Substitutions in a nanobody against a RelE/ParE family toxin

The target was a type II toxin-antitoxin system RelE/ParE family toxin from Micrococcales.

Target sequence: MTSEHAEHPEAGAELFAAAERLEEAQPGLGHALFAAVREAISAIERYPDAWPPLTGWEREPVVRAKGTTRFPFRVIYVVNEGVPVILAYAHERQRPGYWRRRYDGILGR

Starting nanobody, numbered sequentially along the chain: QVQLVESGGGLVQSGDSLRLSCTASGRMSDFVIVGWYRQAPGKRRELVADIMGDRYANYADSVKGRFTISRDNTKDTVYLQMNSLKPEDTAVYYCNAISRRGLYEYWGKGTQVTVSS

Co-folded model of the target and the binder:
Amino acid sequence: MTSEHAEHPEAGAELFAAAERLEEAQPGLGHALFAAVREAISAIERYPDAWPPLTGWEREPVVRAKGTTRFPFRVIYVVNEGVPVILAYAHERQRPGYWRRRYDGILGR
Amino acid sequence: QVQLVESGGGLVQSGDSLRLSCTASGRMSDFVIVGWYRQAPGKRRELVADIMGDRYANYADSVKGRFTISRDNTKDTVYLQMNSLKPEDTAVYYCNAISRRGLYEYWGKGTQVTVSS
């Protein structure tokens, strides 16, 4: 298993903004969100094909999601040539597929 | 490849102060969380302090009020000001950083701090 993943640049910016809002609401929550996301990423790296495909996204390569503990965020990713590529750190209430153009961009489409 | 280089460790007396520095080979602004962990002989590595972004610091209870973390992105350096040092603070202190892109974790090689009674 590779210990590496790739990430779309917009995903990181979204996550930091969410972490800042959480930290301002309660000290420590933004730090905890990052920890939960890193745990999810570690699980993805270890078992990249183990997490559920997104319902309603029936394209190849399959888009998968791994939930975070404690927080209503999911790591949205695709496995490309054995390497997980993170498209989004999506809040559960965000519009399904808002990251669609990232998928197309990473795959050269 | 990111390198984190610590400096400022040493041998001091109980009650003394030290300031640790950690310099990144790249830009410190590329890291969403930077901080310090420590490990004493026979103990697990523990968080001492970290800072999320430029201003959201977090501290272990054992160091609150004595230690201050700060971050200077123009010098690509994070600092740990350690005041009122105690023998229990004796440990190897490690710089730690989490990349903004990809959330990769990086560690320095560590710097020894020894506080004699």

All structures and binding outcomes described here were computed, not measured.

The first variant carried Y104R in CDR3, where the binder's tyrosine packed against target His5 and hydrogen-bonded to its backbone. The substitution was predicted to weaken binding. Arg104 packed against and hydrogen-bonded to target Ser3 instead, and binder Tyr56 lost its backbone hydrogen bond with target His31. A flexible side chain reaching for the chain's end was probably a poor trade for the ring's contacts.

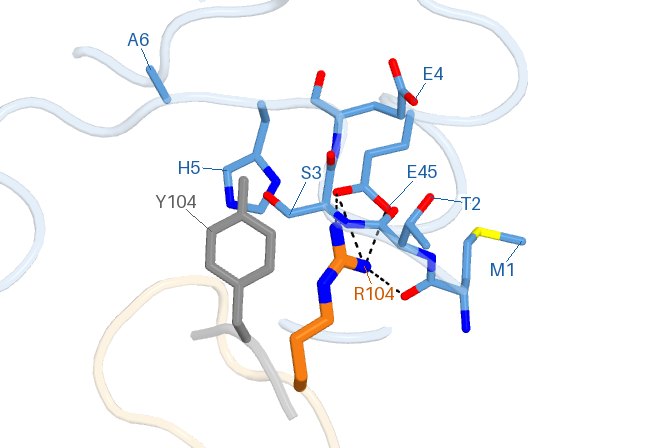
Y104R near target Ser3 and His5, with the old side chain gray, the new one orange and target residues blue. The close-ups each come from a single predicted structure, whose polar contacts are dashed; the discussion ignores those that don't recur across predictions.

The starting design remained the parent for M52L with L103Y. Met52 in CDR2 lay against target Ala19, Glu23, Gly30, His31 and Phe34, while Leu103 in CDR3 touched Phe34, Val37, Arg38 and Ile41. Together they were predicted to weaken binding greatly. Leu52 gained target Phe16 but left Glu23 and Gly30. Tyr103 reached Glu7, Leu15 and Tyr89 but left Val37 and Arg38. Binder Glu105 also stopped packing on Arg38, so a looser hold on that residue may have contributed.

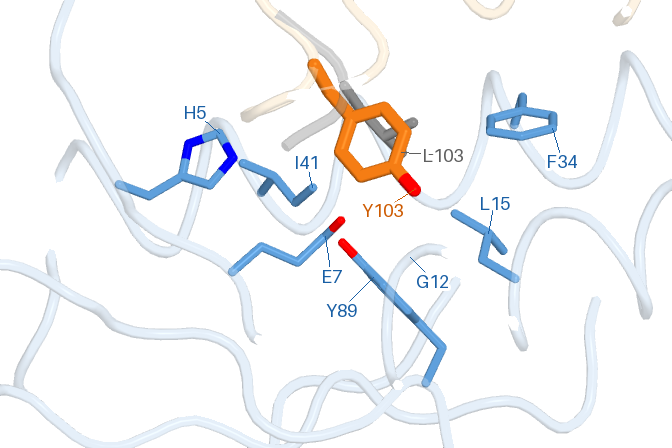
L103Y among target Glu7, Leu15, Phe34, Ile41 and Tyr89.

Next came D50A and Y56E, both in CDR2. Asp50 hydrogen-bonded to target His31, and Tyr56 packed on Glu23 and Glu24, with hydrogen bonds to Glu24 and, through the backbone, His31. The pair was predicted to strengthen binding and became the parent. Ala50 only grazed target Glu23 and Glu56 made no lasting contact, but the nanobody shifted. Binder Ile33 now met target His31, Leu47 met Pro27, and Met52 moved from Gly30 and His31 toward Phe16. The benefit probably came from this new seating, though neither substitution could be credited alone.

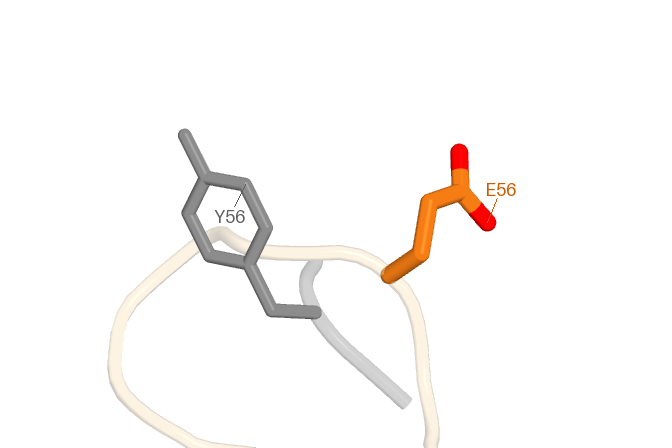
Y56E, with the old binder laid onto the new pose and no target residue near enough to draw.

Y104R was tried again on this parent, where Tyr104 rested against target Arg38. Once more it was predicted to weaken binding. Arg104 put a positive charge beside Arg38, and the likely repulsion appeared to outweigh a new salt bridge between binder Arg55 and target Glu20.

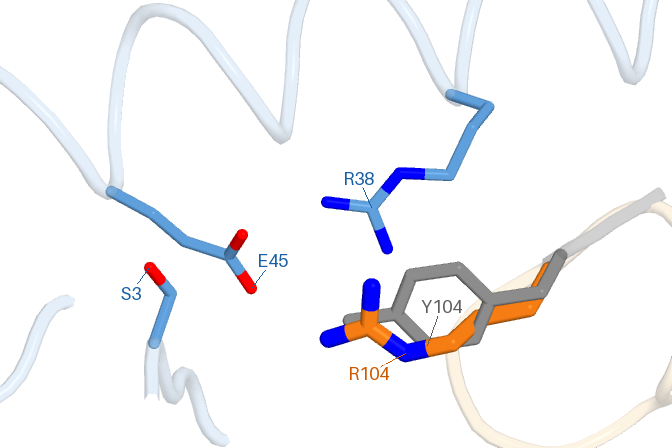
Y104R with target Ser3, Arg38 and Glu45.

The following variant combined N58D and G102V. Asn58 in CDR2 hydrogen-bonded to the side chain and backbone of target Glu23 and packed on Pro27, while Gly102 in CDR3 made a backbone hydrogen bond with Arg38. Binding was predicted to weaken sharply. No reliable pose emerged, so contacts could not explain the loss. Aspartate might have been repelled by Glu23, and valine might have strained a loop that relied on glycine's flexibility.

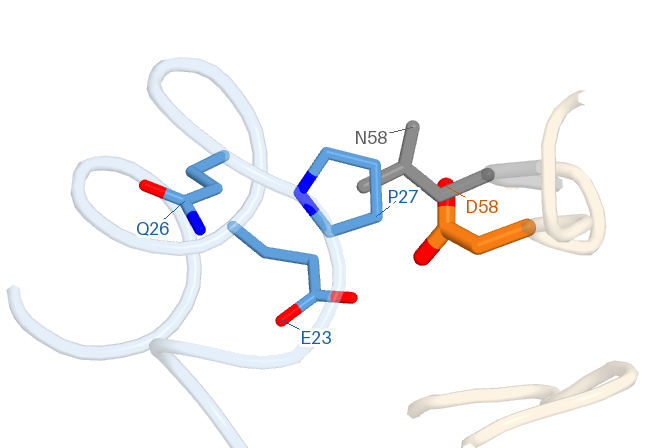
N58D beside target Glu23, Gln26 and Pro27.

N58D was then paired with V32I, which lengthened a CDR1 side chain touching target Phe34. This too was predicted to weaken binding, though less severely. Ile32 touched both target Phe16 and Phe34. Asp58 still packed on Glu23 and Pro27, but the hydrogen bonds had given way to neighbouring negative charges, making it the likelier cause.

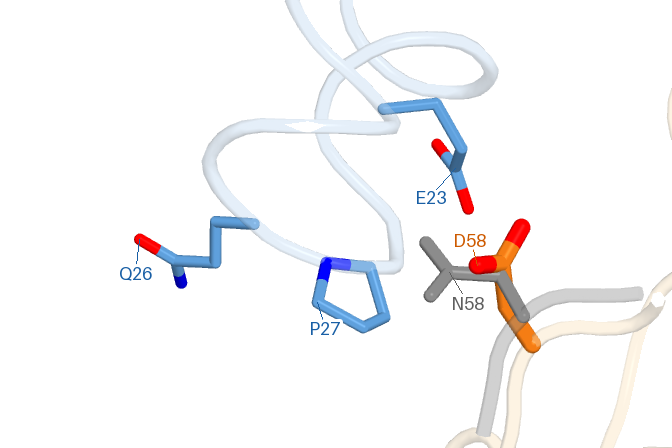
N58D with target Glu23, Gln26 and Pro27.

I33F and Y104G altered the binder's Ile33, which sat on target His31 and Phe34 from CDR1, and Tyr104, which lay against Arg38. They were predicted to weaken binding substantially. Phe33 kept only His31, Gly104 scarcely reached Arg38, and binder Gly102 lost its backbone hydrogen bond. Binder Glu105 gained a salt bridge to Arg38, but that apparently could not make up for poorer packing at both sites.

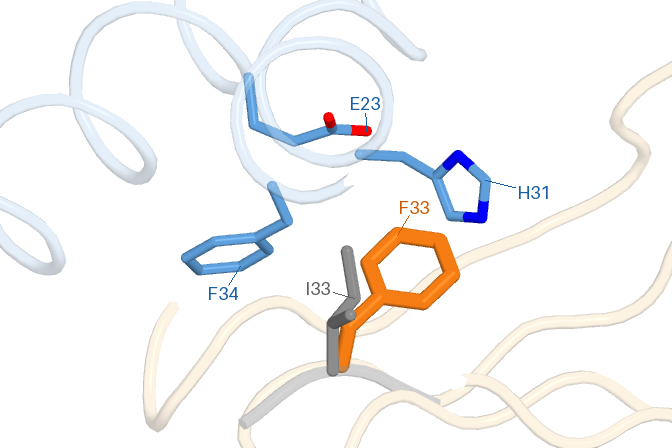
I33F near target Glu23, His31 and Phe34.

I98S replaced a CDR3 isoleucine that also packed on target His31 and Phe34. On its own, it was predicted to weaken binding greatly, and the variant could not be placed with confidence. A small polar serine presumably failed to cover those rings, although the isoleucine may also have supported the loop's shape.

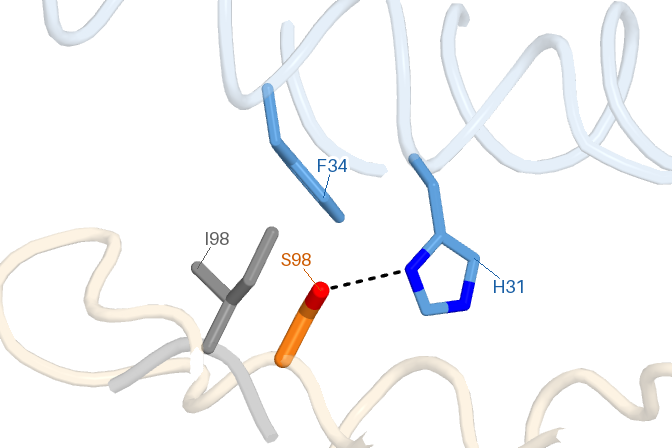
I98S next to target His31 and Phe34.

M52L was then made alone. In this parent, Met52 touched target Phe16, Ala19, Glu20, Glu23 and Phe34. The substitution was predicted to strengthen binding and was carried forward. Leu52 kept the same partners, and binder Arg55 formed a salt bridge with target Glu20. The less flexible leucine may have fitted this hydrophobic patch better. Its earlier appearance had been in a different pose and alongside another substitution.

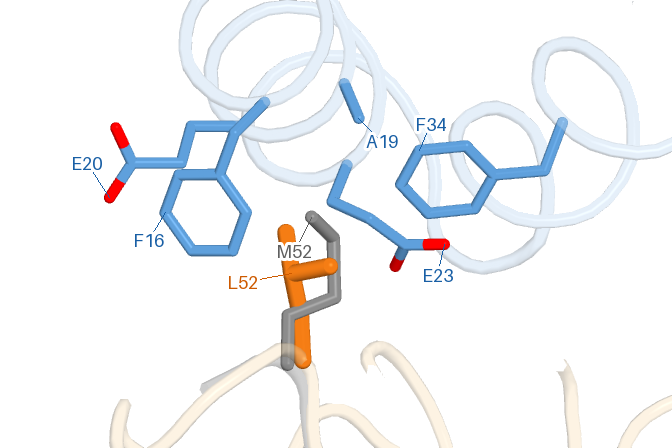
M52L among target Phe16, Ala19, Glu20, Glu23 and Phe34.

L52I and N58P followed, changing that leucine and the asparagine that contacted target Glu23 and Pro27. The combination was predicted to weaken binding markedly. Ile52 retained the leucine's partners, but Pro58 could not hydrogen-bond to Glu23, and binder Val32 lost target Phe16. Proline may have distorted the backbone, or isoleucine's branch near the backbone may have altered the fit.

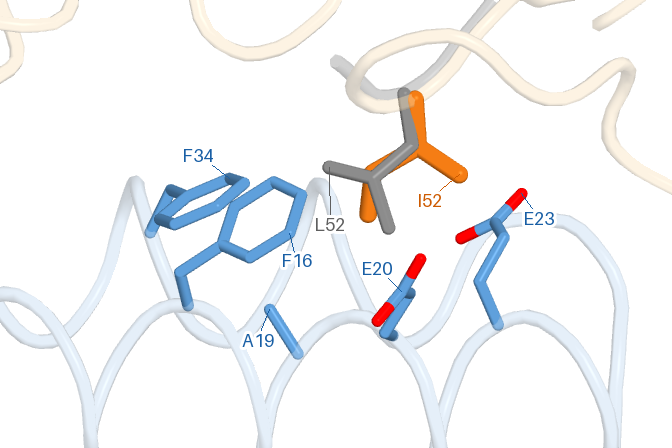
L52I against target Phe16, Ala19, Glu20, Glu23 and Phe34.

Another variant joined N58R to R100E. Asn58 hydrogen-bonded to target Glu23 and touched Pro27, whereas Arg100 in CDR3 had no persistent target contact. These substitutions were predicted to weaken binding greatly. Without a dependable pose, the cause remained unclear. Reversing the charge at position 100 could have disturbed CDR3 or been unfavorable near a surface rich in glutamates.

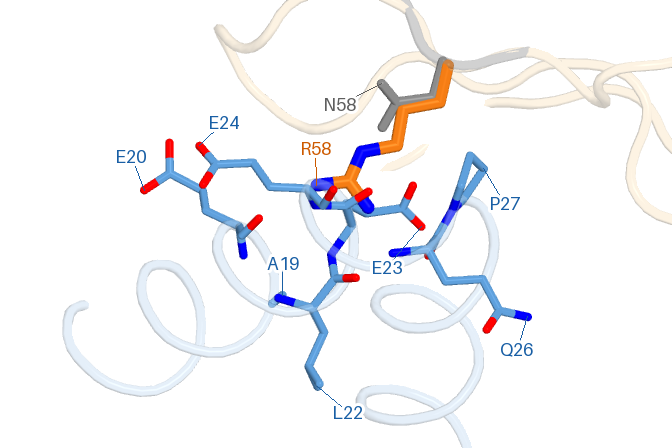
N58R near target Glu23, Glu24 and Pro27, with the variant laid onto the parent's pose.

R55S and L103W came next. Arg55 in CDR2 packed on target Glu20 and formed a salt bridge with it, and Leu103 touched Phe34, Val37 and Arg38. Binding was predicted to weaken considerably. Ser55 hardly reached Glu20. Trp103 hydrogen-bonded to target Glu7 and Tyr89 and packed on Glu7, Gly12, Leu15 and Phe34, but left Val37 and Arg38. Either the loss at Glu20 or the bulky ring's different seat could have been responsible.

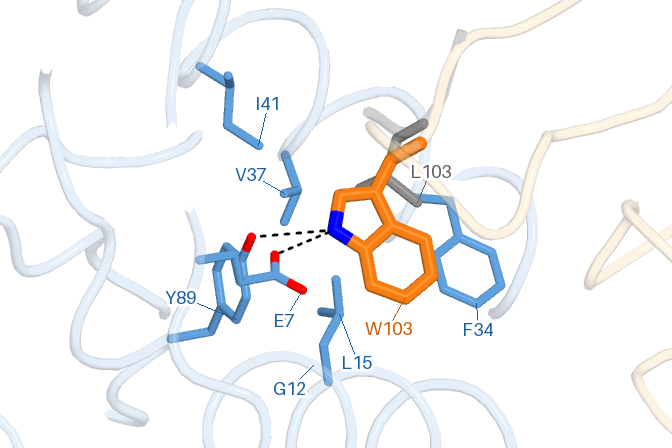
L103W among target Glu7, Gly12, Leu15, Phe34, Val37, Ile41 and Tyr89.

A50S added a hydroxyl to a binder residue with no regular target contact. It was predicted to leave binding essentially unchanged, and the parent was retained. Ser50 just brushed target Glu23, suggesting room for either small residue. The salt bridge from binder Arg55 to target Glu20 disappeared without evident cost, so it was probably not decisive by itself.

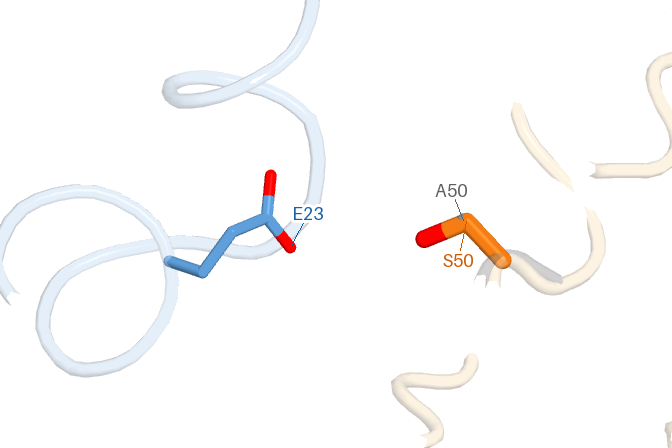
A50S near target Glu23.

N58R and L103Y were then combined, replacing the asparagine at target Glu23 and Pro27 and the leucine at Phe34, Val37 and Arg38. This variant was predicted to strengthen binding and became the parent. Arg58 kept Pro27 and formed a salt bridge with target Glu24. Tyr103 packed on Glu7, Leu15, Phe34, Val37 and Ile41 and hydrogen-bonded to Glu7, while the binder's framework Tyr37 gained a hydrogen bond to target His31. Arginine plausibly suited the acidic patch, and tyrosine a hydrophobic hollow with a polar rim. Neither was isolated, and both had appeared in weaker predicted binders, so the accompanying residues or the pose evidently mattered.

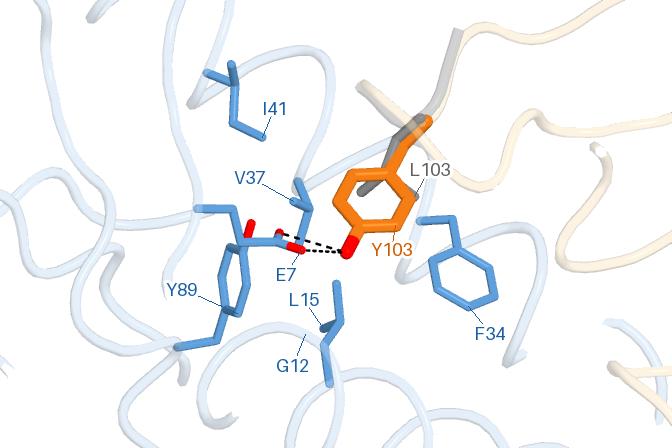
L103Y with target Glu7, Leu15, Phe34, Val37, Ile41 and Tyr89.

V32W and L52V enlarged one binder residue and shrank another. Both Val32 and Leu52 touched target Phe16 and Phe34, and Leu52 also reached Ala19 and Glu20. The pair was predicted to weaken binding severely, and no trustworthy pose was found. Tryptophan may have crowded the phenylalanines, or valine may have left a gap beside them.

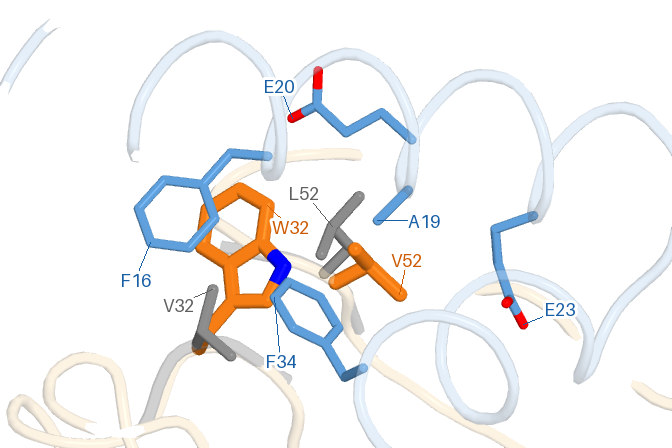
L52V and V32W around target Phe16, Ala19, Glu20, Glu23 and Phe34.

V32Y and I33L changed adjacent CDR1 residues, with Val32 on target Phe16 and Phe34 and Ile33 on His31 and Phe34. They were predicted to weaken binding greatly. Both new side chains kept those partners, and the only loss was binder Tyr37's packing on target His31. The contacts did little to explain so large an effect, though the patch may have been sensitive to side-chain shape.

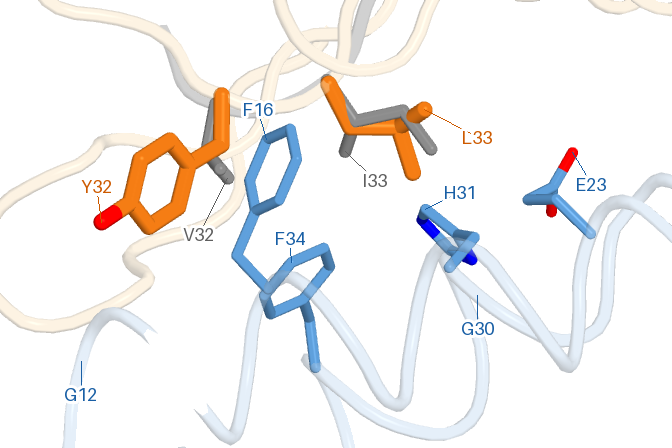
I33L and V32Y near target Phe16, His31 and Phe34.

Y103R and Y104R replaced the binder tyrosine in the hollow around target Leu15 and Phe34 and its neighbour, which now both packed on and hydrogen-bonded to Arg38. Predicted binding weakened drastically, with no credible pose. Charge in a hydrophobic site and repulsion from Arg38 were both plausible causes, the latter consistent with the earlier Y104R result in the shifted pose.

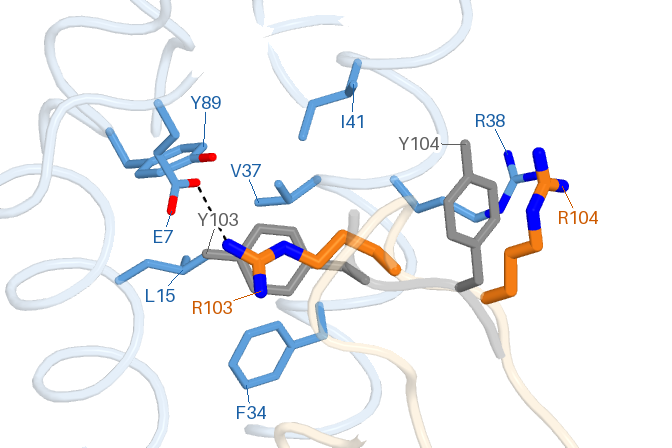
Y103R and Y104R with target Glu7, Leu15, Phe34, Val37, Arg38 and Ile41.

I33S and Y104N put smaller polar residues in place of Ile33, on target His31 and Phe34, and Tyr104, on Arg38. The variant was predicted to weaken binding. Ser33 lost steady contact with the target, Asn104 kept a hydrogen bond to Arg38 without the packing, and binder Leu52 left target Glu20. The hydrogen bond alone apparently could not offset the lost surface contact.

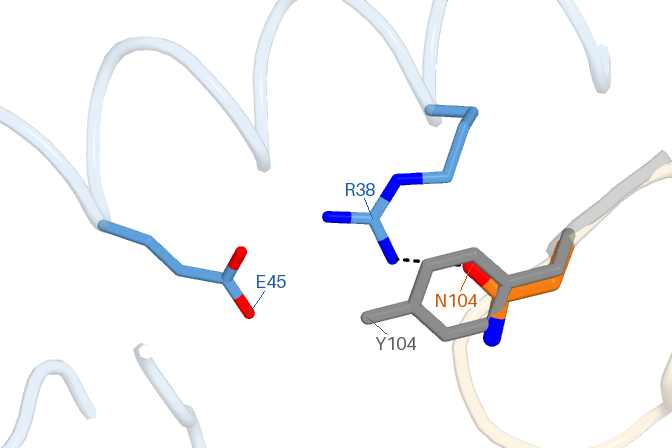
Y104N beside target Arg38 and Glu45.

The best design overall carried D50A, M52L, Y56E, N58R and L103Y. It had a confidently modelled interface and was predicted to bind far more strongly than the starting nanobody.

Final sequence: QVQLVESGGGLVQSGDSLRLSCTASGRMSDFVIVGWYRQAPGKRRELVAAILGDREARYADSVKGRFTISRDNTKDTVYLQMNSLKPEDTAVYYCNAISRRGYYEYWGKGTQVTVSS

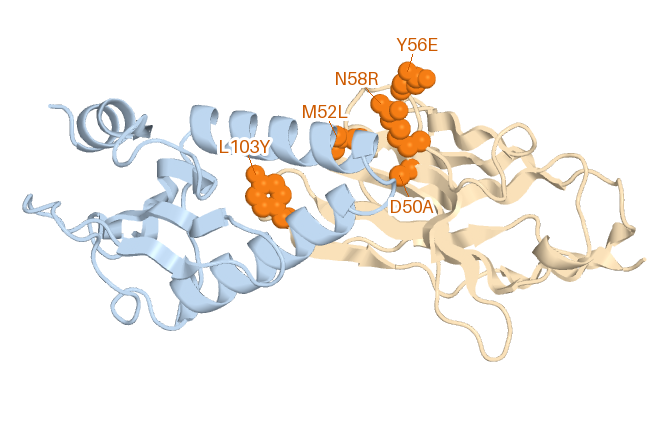
The final complex, with the target pale blue, the binder pale orange and side chains that differ from the start as orange spheres.

The predictions favored a hydrophobic core over target Phe16, His31 and Phe34, formed by binder Val32, Ile33, Leu52 and Ile98, with Tyr37 and Asn96 hydrogen-bonding to His31. Aliphatic side chains of the right shape suited this core, while variants bringing aromatics to positions 32 or 33, or serine to 33 or 98, fared worse. In CDR3, the favored arrangement placed Tyr103 in the hollow lined by target Leu15, Phe34, Val37 and Ile41, with a hydrogen bond to Glu7, and set Gly102 and Tyr104 against target Arg38. Along the acidic edge, it paired binder Arg55 and Arg58 with target Glu20 and Glu24, with Leu47 on target Pro27 and a small residue at binder position 50. The predictions argued against positive charge at binder position 104, aspartate or proline at 58, and giving up close packing for small polar side chains. Many of these preferences came from paired substitutions, and they applied to the pose adopted after D50A and Y56E.